Designing a minibinder against the glycine cleavage system H protein

The binder covers a surface of the glycine cleavage system H protein from Pseudomonadota where strands, loops and a helical stretch meet. Acidic side chains lie among exposed hydrophobic ones.

Target sequence: MSEIPSELRYSESHEWISQEDEGVVRVGITDHAQAQLGDLVFVELPEPGTTFAQGDACAVVESVKAASDIYCPVSGEIVEVNESLIDSPETVNNDPYSDGWLFSVKLEDADELEGLMDHEAYQEHIDE

Starting binder, a helical protein of 89 residues: SRMYRVAVKFAEFIILLLRVLGMESAVRRLEEEYEILVSRGGRLFKEDLRRILEVVKSILREARGEEYAHLRRALERFIRKIEKRLREN

All structures and effects on binding described here are computed, not measured.

At the start, the binder's first helix lays Val6, Lys9, Phe10 and Phe13 across a patch that includes target Val41, Phe42 and Ile86, while its Arg2 and Arg5 reach acidic residues. On the fourth helix, binder His70, Arg77 and Lys81 face the region around target Glu44 and Glu62. Each variant mutates the binder and is compared with the reference, the best design so far.

Problem: What happens with Lys9Arg in the first helix and His70Arg in the fourth?

Solution: The pair is predicted to improve binding and becomes the reference. Arg9 keeps the lysine's packing and adds a salt bridge to target Asp87. Where His70 hydrogen-bonds to target Glu62, Arg70 forms a salt bridge and also reaches the backbone of Ser63, Val64 and Ala66. Binder Leu17 loses contact with target Val64. Both arginines plausibly suit this acidic surface, but their contributions cannot be separated.

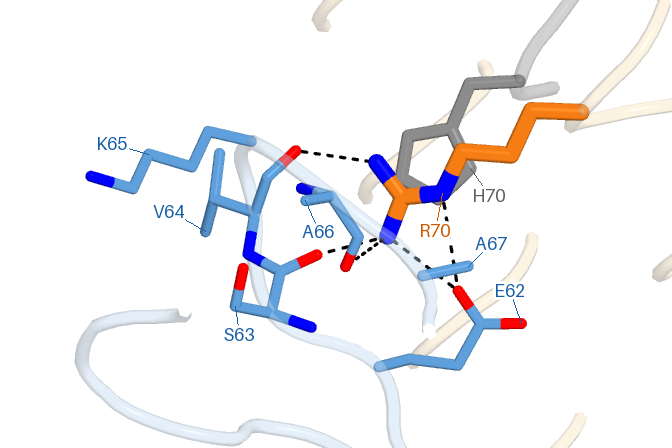
His70Arg, with the old side chain in gray, the new one in orange and target Glu62 through Ala67 in blue. Only one of the repeated predictions is pictured each time, with dashes for its possible hydrogen bonds; the text counts only contacts that most of the models share.

Problem: How do Phe10Tyr and Phe13Ser, both in the first helix, fare?

Solution: This variant is expected to be a much weaker binder. In the reference, both rings rest on target Phe42, and Phe13 also meets target Val41 and Glu62. The variant cannot be placed reliably, so lost packing from the small serine is only a likely explanation.

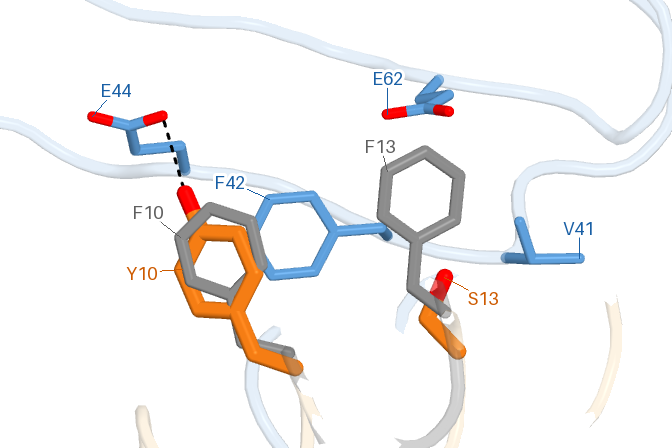
Phe13Ser and Phe10Tyr near target Val41, Phe42, Glu44 and Glu62.

Problem: What if Phe10Tyr comes with Arg77Trp in the fourth helix?

Solution: The combination underperforms badly in silico, leaving no dependable binding geometry. Binder Arg77 normally bridges target Glu44 and Glu62 while lying against Val60. A bulky, neutral tryptophan cannot supply those salt bridges, though the tyrosine may also matter.

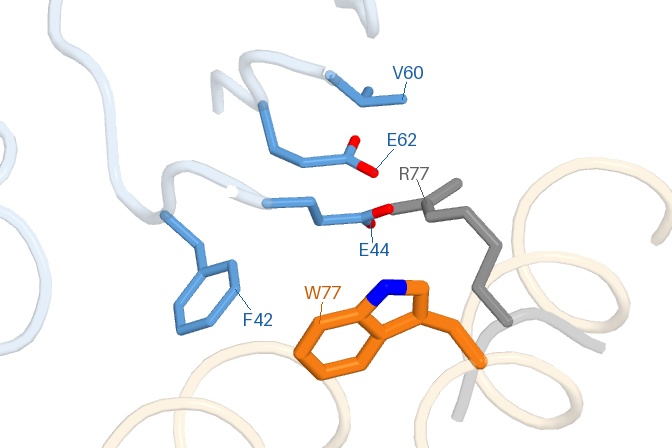
Arg77Trp beside target Phe42, Glu44, Val60 and Glu62.

Problem: What follows from Phe13Leu together with Arg70Gln?

Solution: These mutations are predicted to impair binding sharply. Leu13 still touches target Phe42 and Glu62 but misses Val41. Gln70 trades the salt bridge with target Glu62 for a hydrogen bond and, along the backbone, bonds only to Ser63. Both shorter side chains seem to offer partial versions of the old contacts.

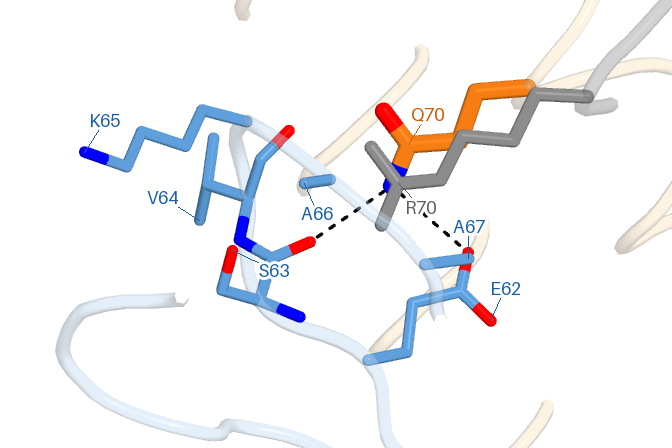
Arg70Gln with target Glu62 through Ala67.

Problem: How does the binder respond to Phe13Tyr and Arg77Gln?

Solution: The pair is expected to hurt greatly, and its placement on the target is uncertain. Tyrosine brings a hydroxyl to a ring that sits against target Val41 and Phe42, while glutamine removes the charge between target Glu44 and Glu62. Either could be responsible.

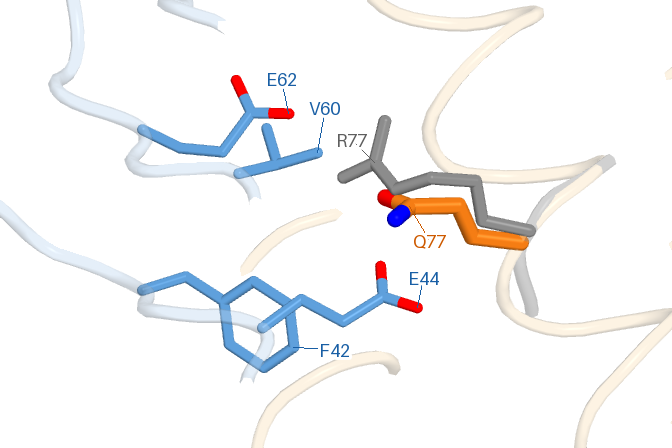
Arg77Gln, overlaid on the reference pose, near target Glu44, Val60 and Glu62.

Problem: What does Arg70Asn do alone?

Solution: It is predicted to be strongly deleterious. Asn70 makes no lasting contact, giving up the salt bridge to target Glu62 and the neighboring backbone hydrogen bonds. Binder Arg2 also loses its bridge to target Glu83. This single mutation suggests that reach and positive charge are valuable at position 70.

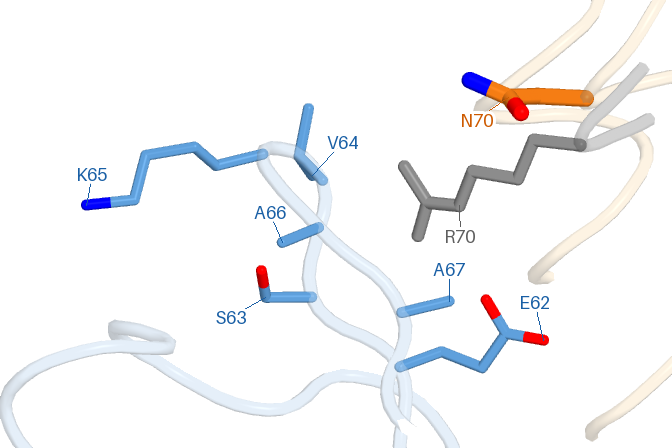
Arg70Asn alongside target Glu62 through Ala67.

Problem: And Phe13Glu alone?

Solution: A far weaker binder is expected, with no trustworthy bound arrangement. The mutation removes the ring covering target Val41 and Phe42 and would put a negative charge near Glu62. Lost hydrophobic packing and repulsion are both plausible causes.

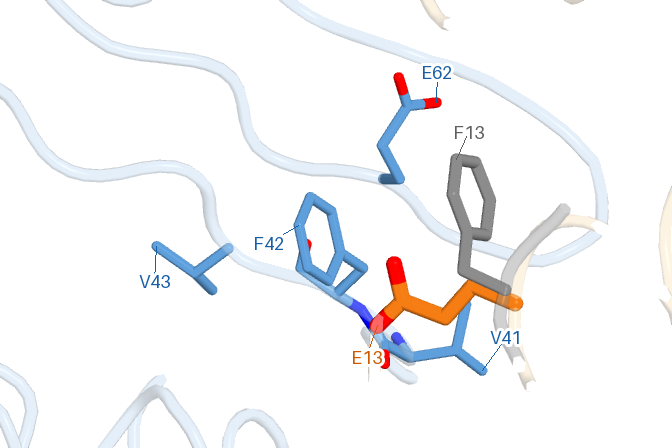
Phe13Glu, superimposed on the reference pose, near target Val41, Phe42, Val43 and Glu62.

Problem: What comes of combining Arg70Gln and Arg77Asp?

Solution: The variant underperforms severely in silico, and its contacts cannot be assigned with confidence. Both reference arginines pair with target Glu62, and Arg77 also pairs with target Glu44. Neutralizing one and reversing the other probably turns attraction into repulsion.

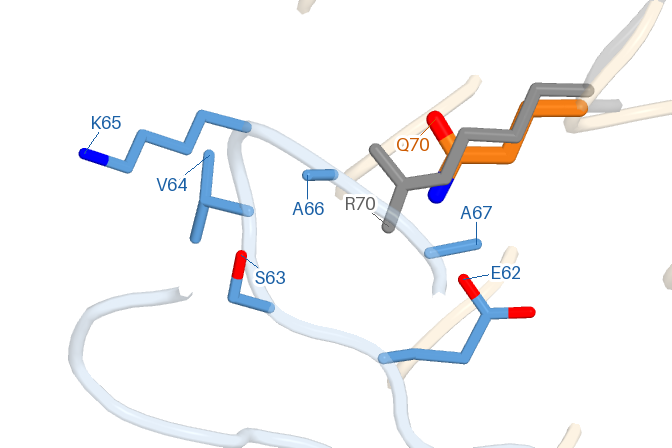
Arg70Gln, laid onto the reference pose, with target Glu62 through Ala67.

Problem: What is the effect of Arg2Tyr, at the start of the first helix?

Solution: It is predicted to be beneficial and is carried forward. The arginine's salt bridge to target Glu83 gives way to tyrosine packing against Glu83 and Ile86. Some contacts disappear elsewhere, including the salt bridge from binder Lys81 to target Glu44. Even on an acidic target, a ring covering nonpolar surface can apparently be worth more than a charge pair.

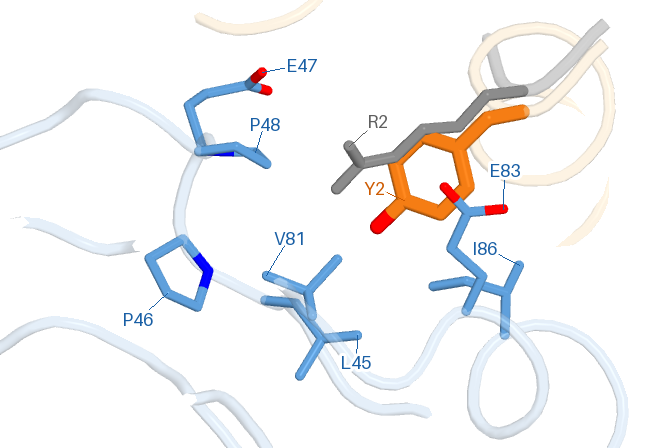
Arg2Tyr near target Glu47, Val81, Glu83 and Ile86.

Problem: How do Tyr2Asn and Arg5Asp, about a helical turn apart, perform?

Solution: They are expected to hurt substantially, and no reliable complex emerges. Asparagine lacks the ring that lies on target Glu83 and Ile86. Binder Arg5 bonds to the backbone of target Glu83 and pairs with Asp87, which an aspartate would likely repel.

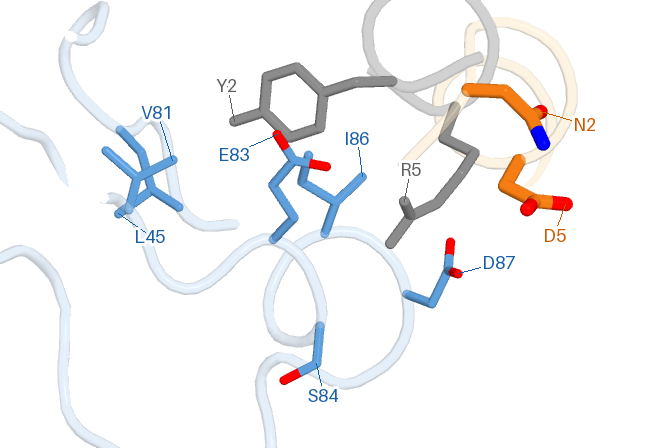
Arg5Asp and Tyr2Asn beside target Val81, Glu83, Ile86 and Asp87.

Problem: What results from Phe10Lys and Arg77Lys?

Solution: The lysines are predicted to impair binding greatly. Phe10 now rests against target Phe42 and Glu44 in the reference, and Lys10 retains the Phe42 contact while forming a salt bridge to Glu44. Lys77 only grazes target Glu44 and Val60, losing the arginine's bridges to Glu44 and Glu62. Keeping a charge does not guarantee keeping its contacts, although either mutation may cause the decline.

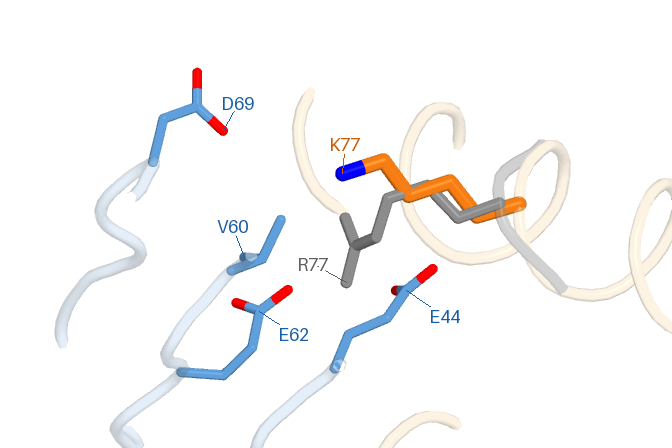
Arg77Lys with target Glu44, Val60, Glu62 and Asp69.

Problem: How does Phe10Ile compare with the reference?

Solution: It underperforms by a wide margin in silico. Ile10 touches target Phe42 but no longer Glu44, and a restored salt bridge from binder Lys81 to Glu44 does not compensate. Hydrophobicity alone seems insufficient, perhaps because a branched side chain cannot cover the same surface as a flat ring.

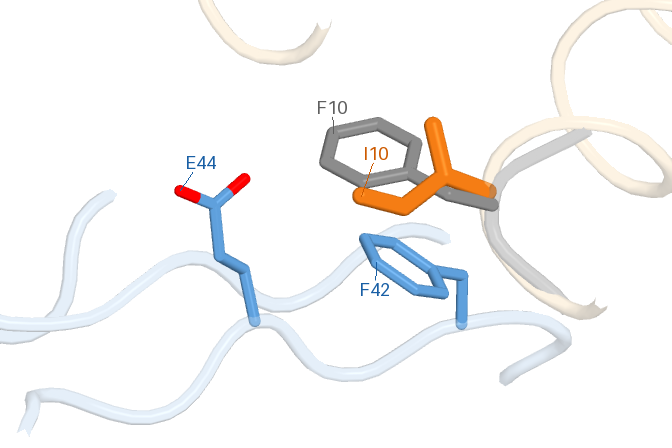
Phe10Ile next to target Phe42 and Glu44.

Problem: What about Tyr2Arg with Phe10Tyr?

Solution: Together they are predicted to be highly deleterious. Arg2 keeps contact with target Ile86 but leaves Glu83 for a salt bridge to Glu47. Tyr10 preserves the ring's packing and adds a hydrogen bond to target Glu44, while binder Arg9 loses its bridge to target Asp87. Undoing the earlier gain at position 2 probably contributes, so the effect of Tyr10 itself is unresolved.

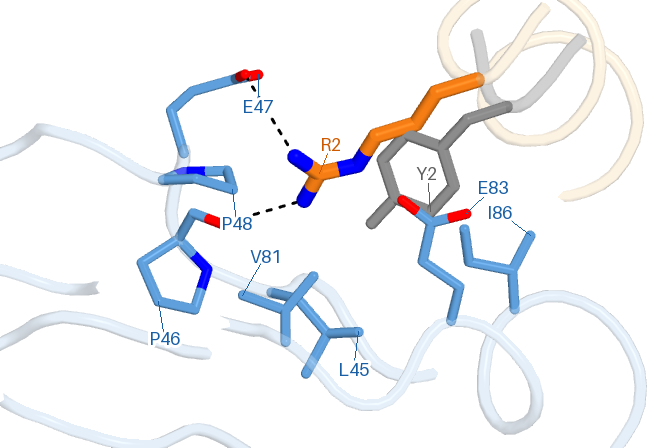
Tyr2Arg near target Glu47, Val81, Glu83 and Ile86.

Problem: What does Glu32Arg in the second helix change?

Solution: It is predicted to be neutral, and the reference stays. Neither side chain holds a contact with the target, which probably explains why charge reversal is tolerated. Binder Lys81 regains its bridge to target Glu44 without evident benefit.

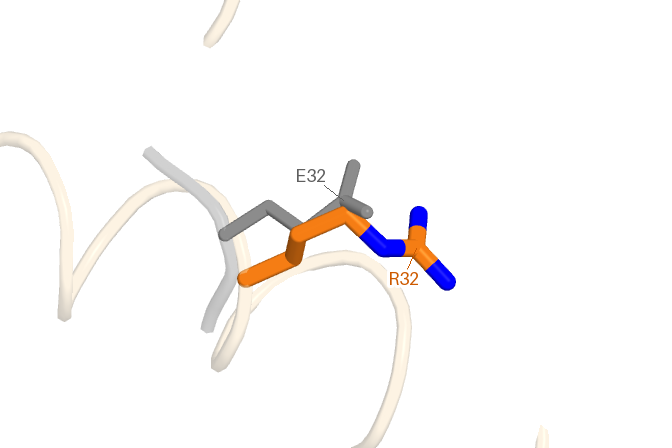
Glu32Arg, with no target residue near enough to draw.

Problem: How does Arg5Lys fare?

Solution: Binding is expected to stay about the same, and the mutation is not kept. Lys5 preserves the salt bridge to target Asp87 and packs against it, but drops the hydrogen bond to the Glu83 backbone. Here positive charge appears to matter more than the group that carries it.

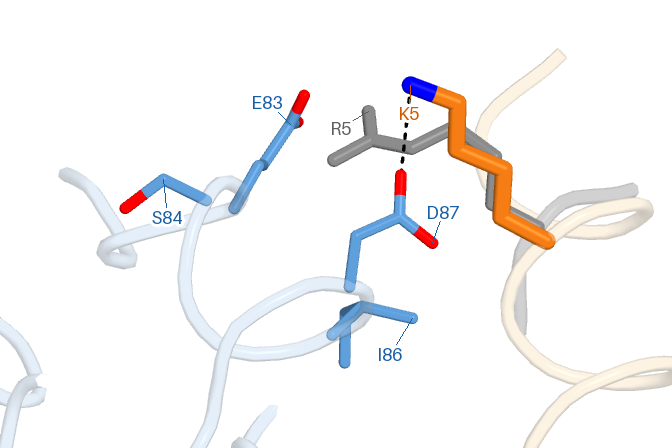
Arg5Lys beside target Glu83, Ser84, Ile86 and Asp87.

Problem: What happens with Val56Leu in the third helix and Lys81Phe in the fourth?

Solution: This variant outperforms the reference in silico and replaces it. Position 56 has no stable target contact before or after, and Phe81 gives up the lysine's packing against target Glu44. Farther along, binder Arg85 gains a salt bridge to target Glu47, although binder Glu88 brings a like charge near that residue. A subtle shift of the fourth helix is possible, but contacts at the mutated sites do not explain the gain.

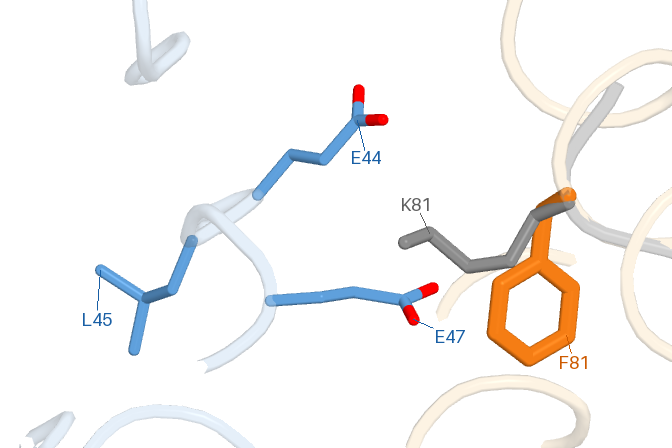
Lys81Phe with target Glu44, Leu45 and Glu47.

Problem: Where do Tyr2Arg and Arg5Asn lead?

Solution: The result is expected to be a much weaker binder, with no clear position on the target. Reference Tyr2 now covers target Val81, Glu83 and Ile86, while Arg5 pairs with target Asp87. Losing that ring and the charge at position 5 plausibly loosens this end of the helix.

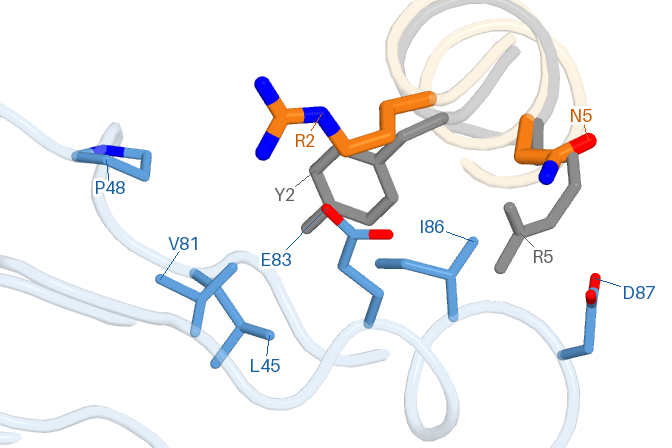
Tyr2Arg and Arg5Asn, overlaid on the reference pose, near target Val81, Glu83, Ile86 and Asp87.

Problem: What do Tyr2Leu and Arg5Tyr do at the same positions?

Solution: They are predicted to impair binding severely. Leu2 still meets target Glu83 and Ile86 but misses Val81, and Tyr5 keeps none of the arginine's contacts. Binder Lys84 and Arg85 also lose touch with target Glu47, so the disturbance seems to extend to the fourth helix.

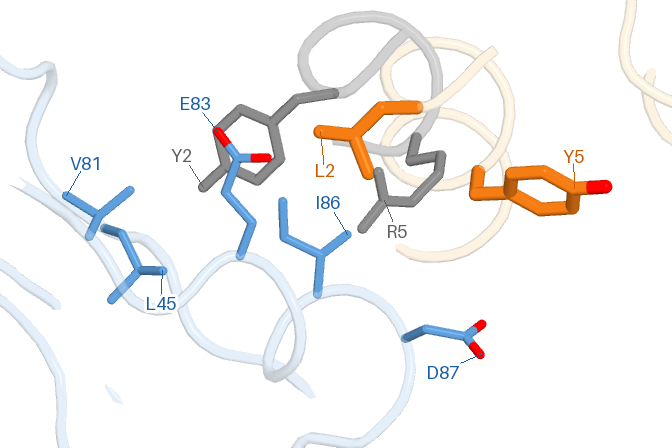
Tyr2Leu and Arg5Tyr beside target Val81, Glu83, Ile86 and Asp87.

The best design overall carries Arg2Tyr, Lys9Arg, Val56Leu, His70Arg and Lys81Phe. Its interface is modelled with confidence, and it is expected to be a far stronger binder than the starting design.

Final sequence: SYMYRVAVRFAEFIILLLRVLGMESAVRRLEEEYEILVSRGGRLFKEDLRRILEVLKSILREARGEEYARLRRALERFIRFIEKRLREN

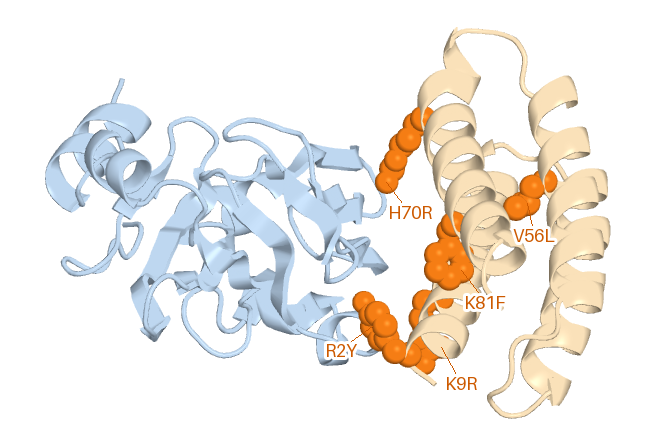
The whole final complex, with the target in pale blue, the binder in pale orange and side chains that differ from the start as orange spheres.

The predictions favor a binder that covers this target's hydrophobic patches with rings and meets its acids with long, positive side chains. On the first helix, that means Phe10 and Phe13 around target Phe42, with Tyr2 against target Val81, Glu83 and Ile86. Binder Val6 adds packing on Ile86, while Arg9 and either arginine or lysine at position 5 pair with target Asp87.

On the fourth helix, they favor Arg70, which reaches both target Glu62 and the adjoining backbone, and Arg77, which spans target Glu44 and Glu62. The case for Arg77 is less direct because it is only ever replaced alongside another mutation. Binder Lys84 and Arg85 extend the interface to target Glu47, while Leu56 and Phe81 are supported only as a pair.

The predictions argue against a short neutral side chain at binder position 70, an acid at 13 and isoleucine at 10. With less certainty, since the evidence comes from paired mutations, they also discourage other replacements of either phenylalanine, even by tyrosine, and the loss of positive charge at positions 5 and 77.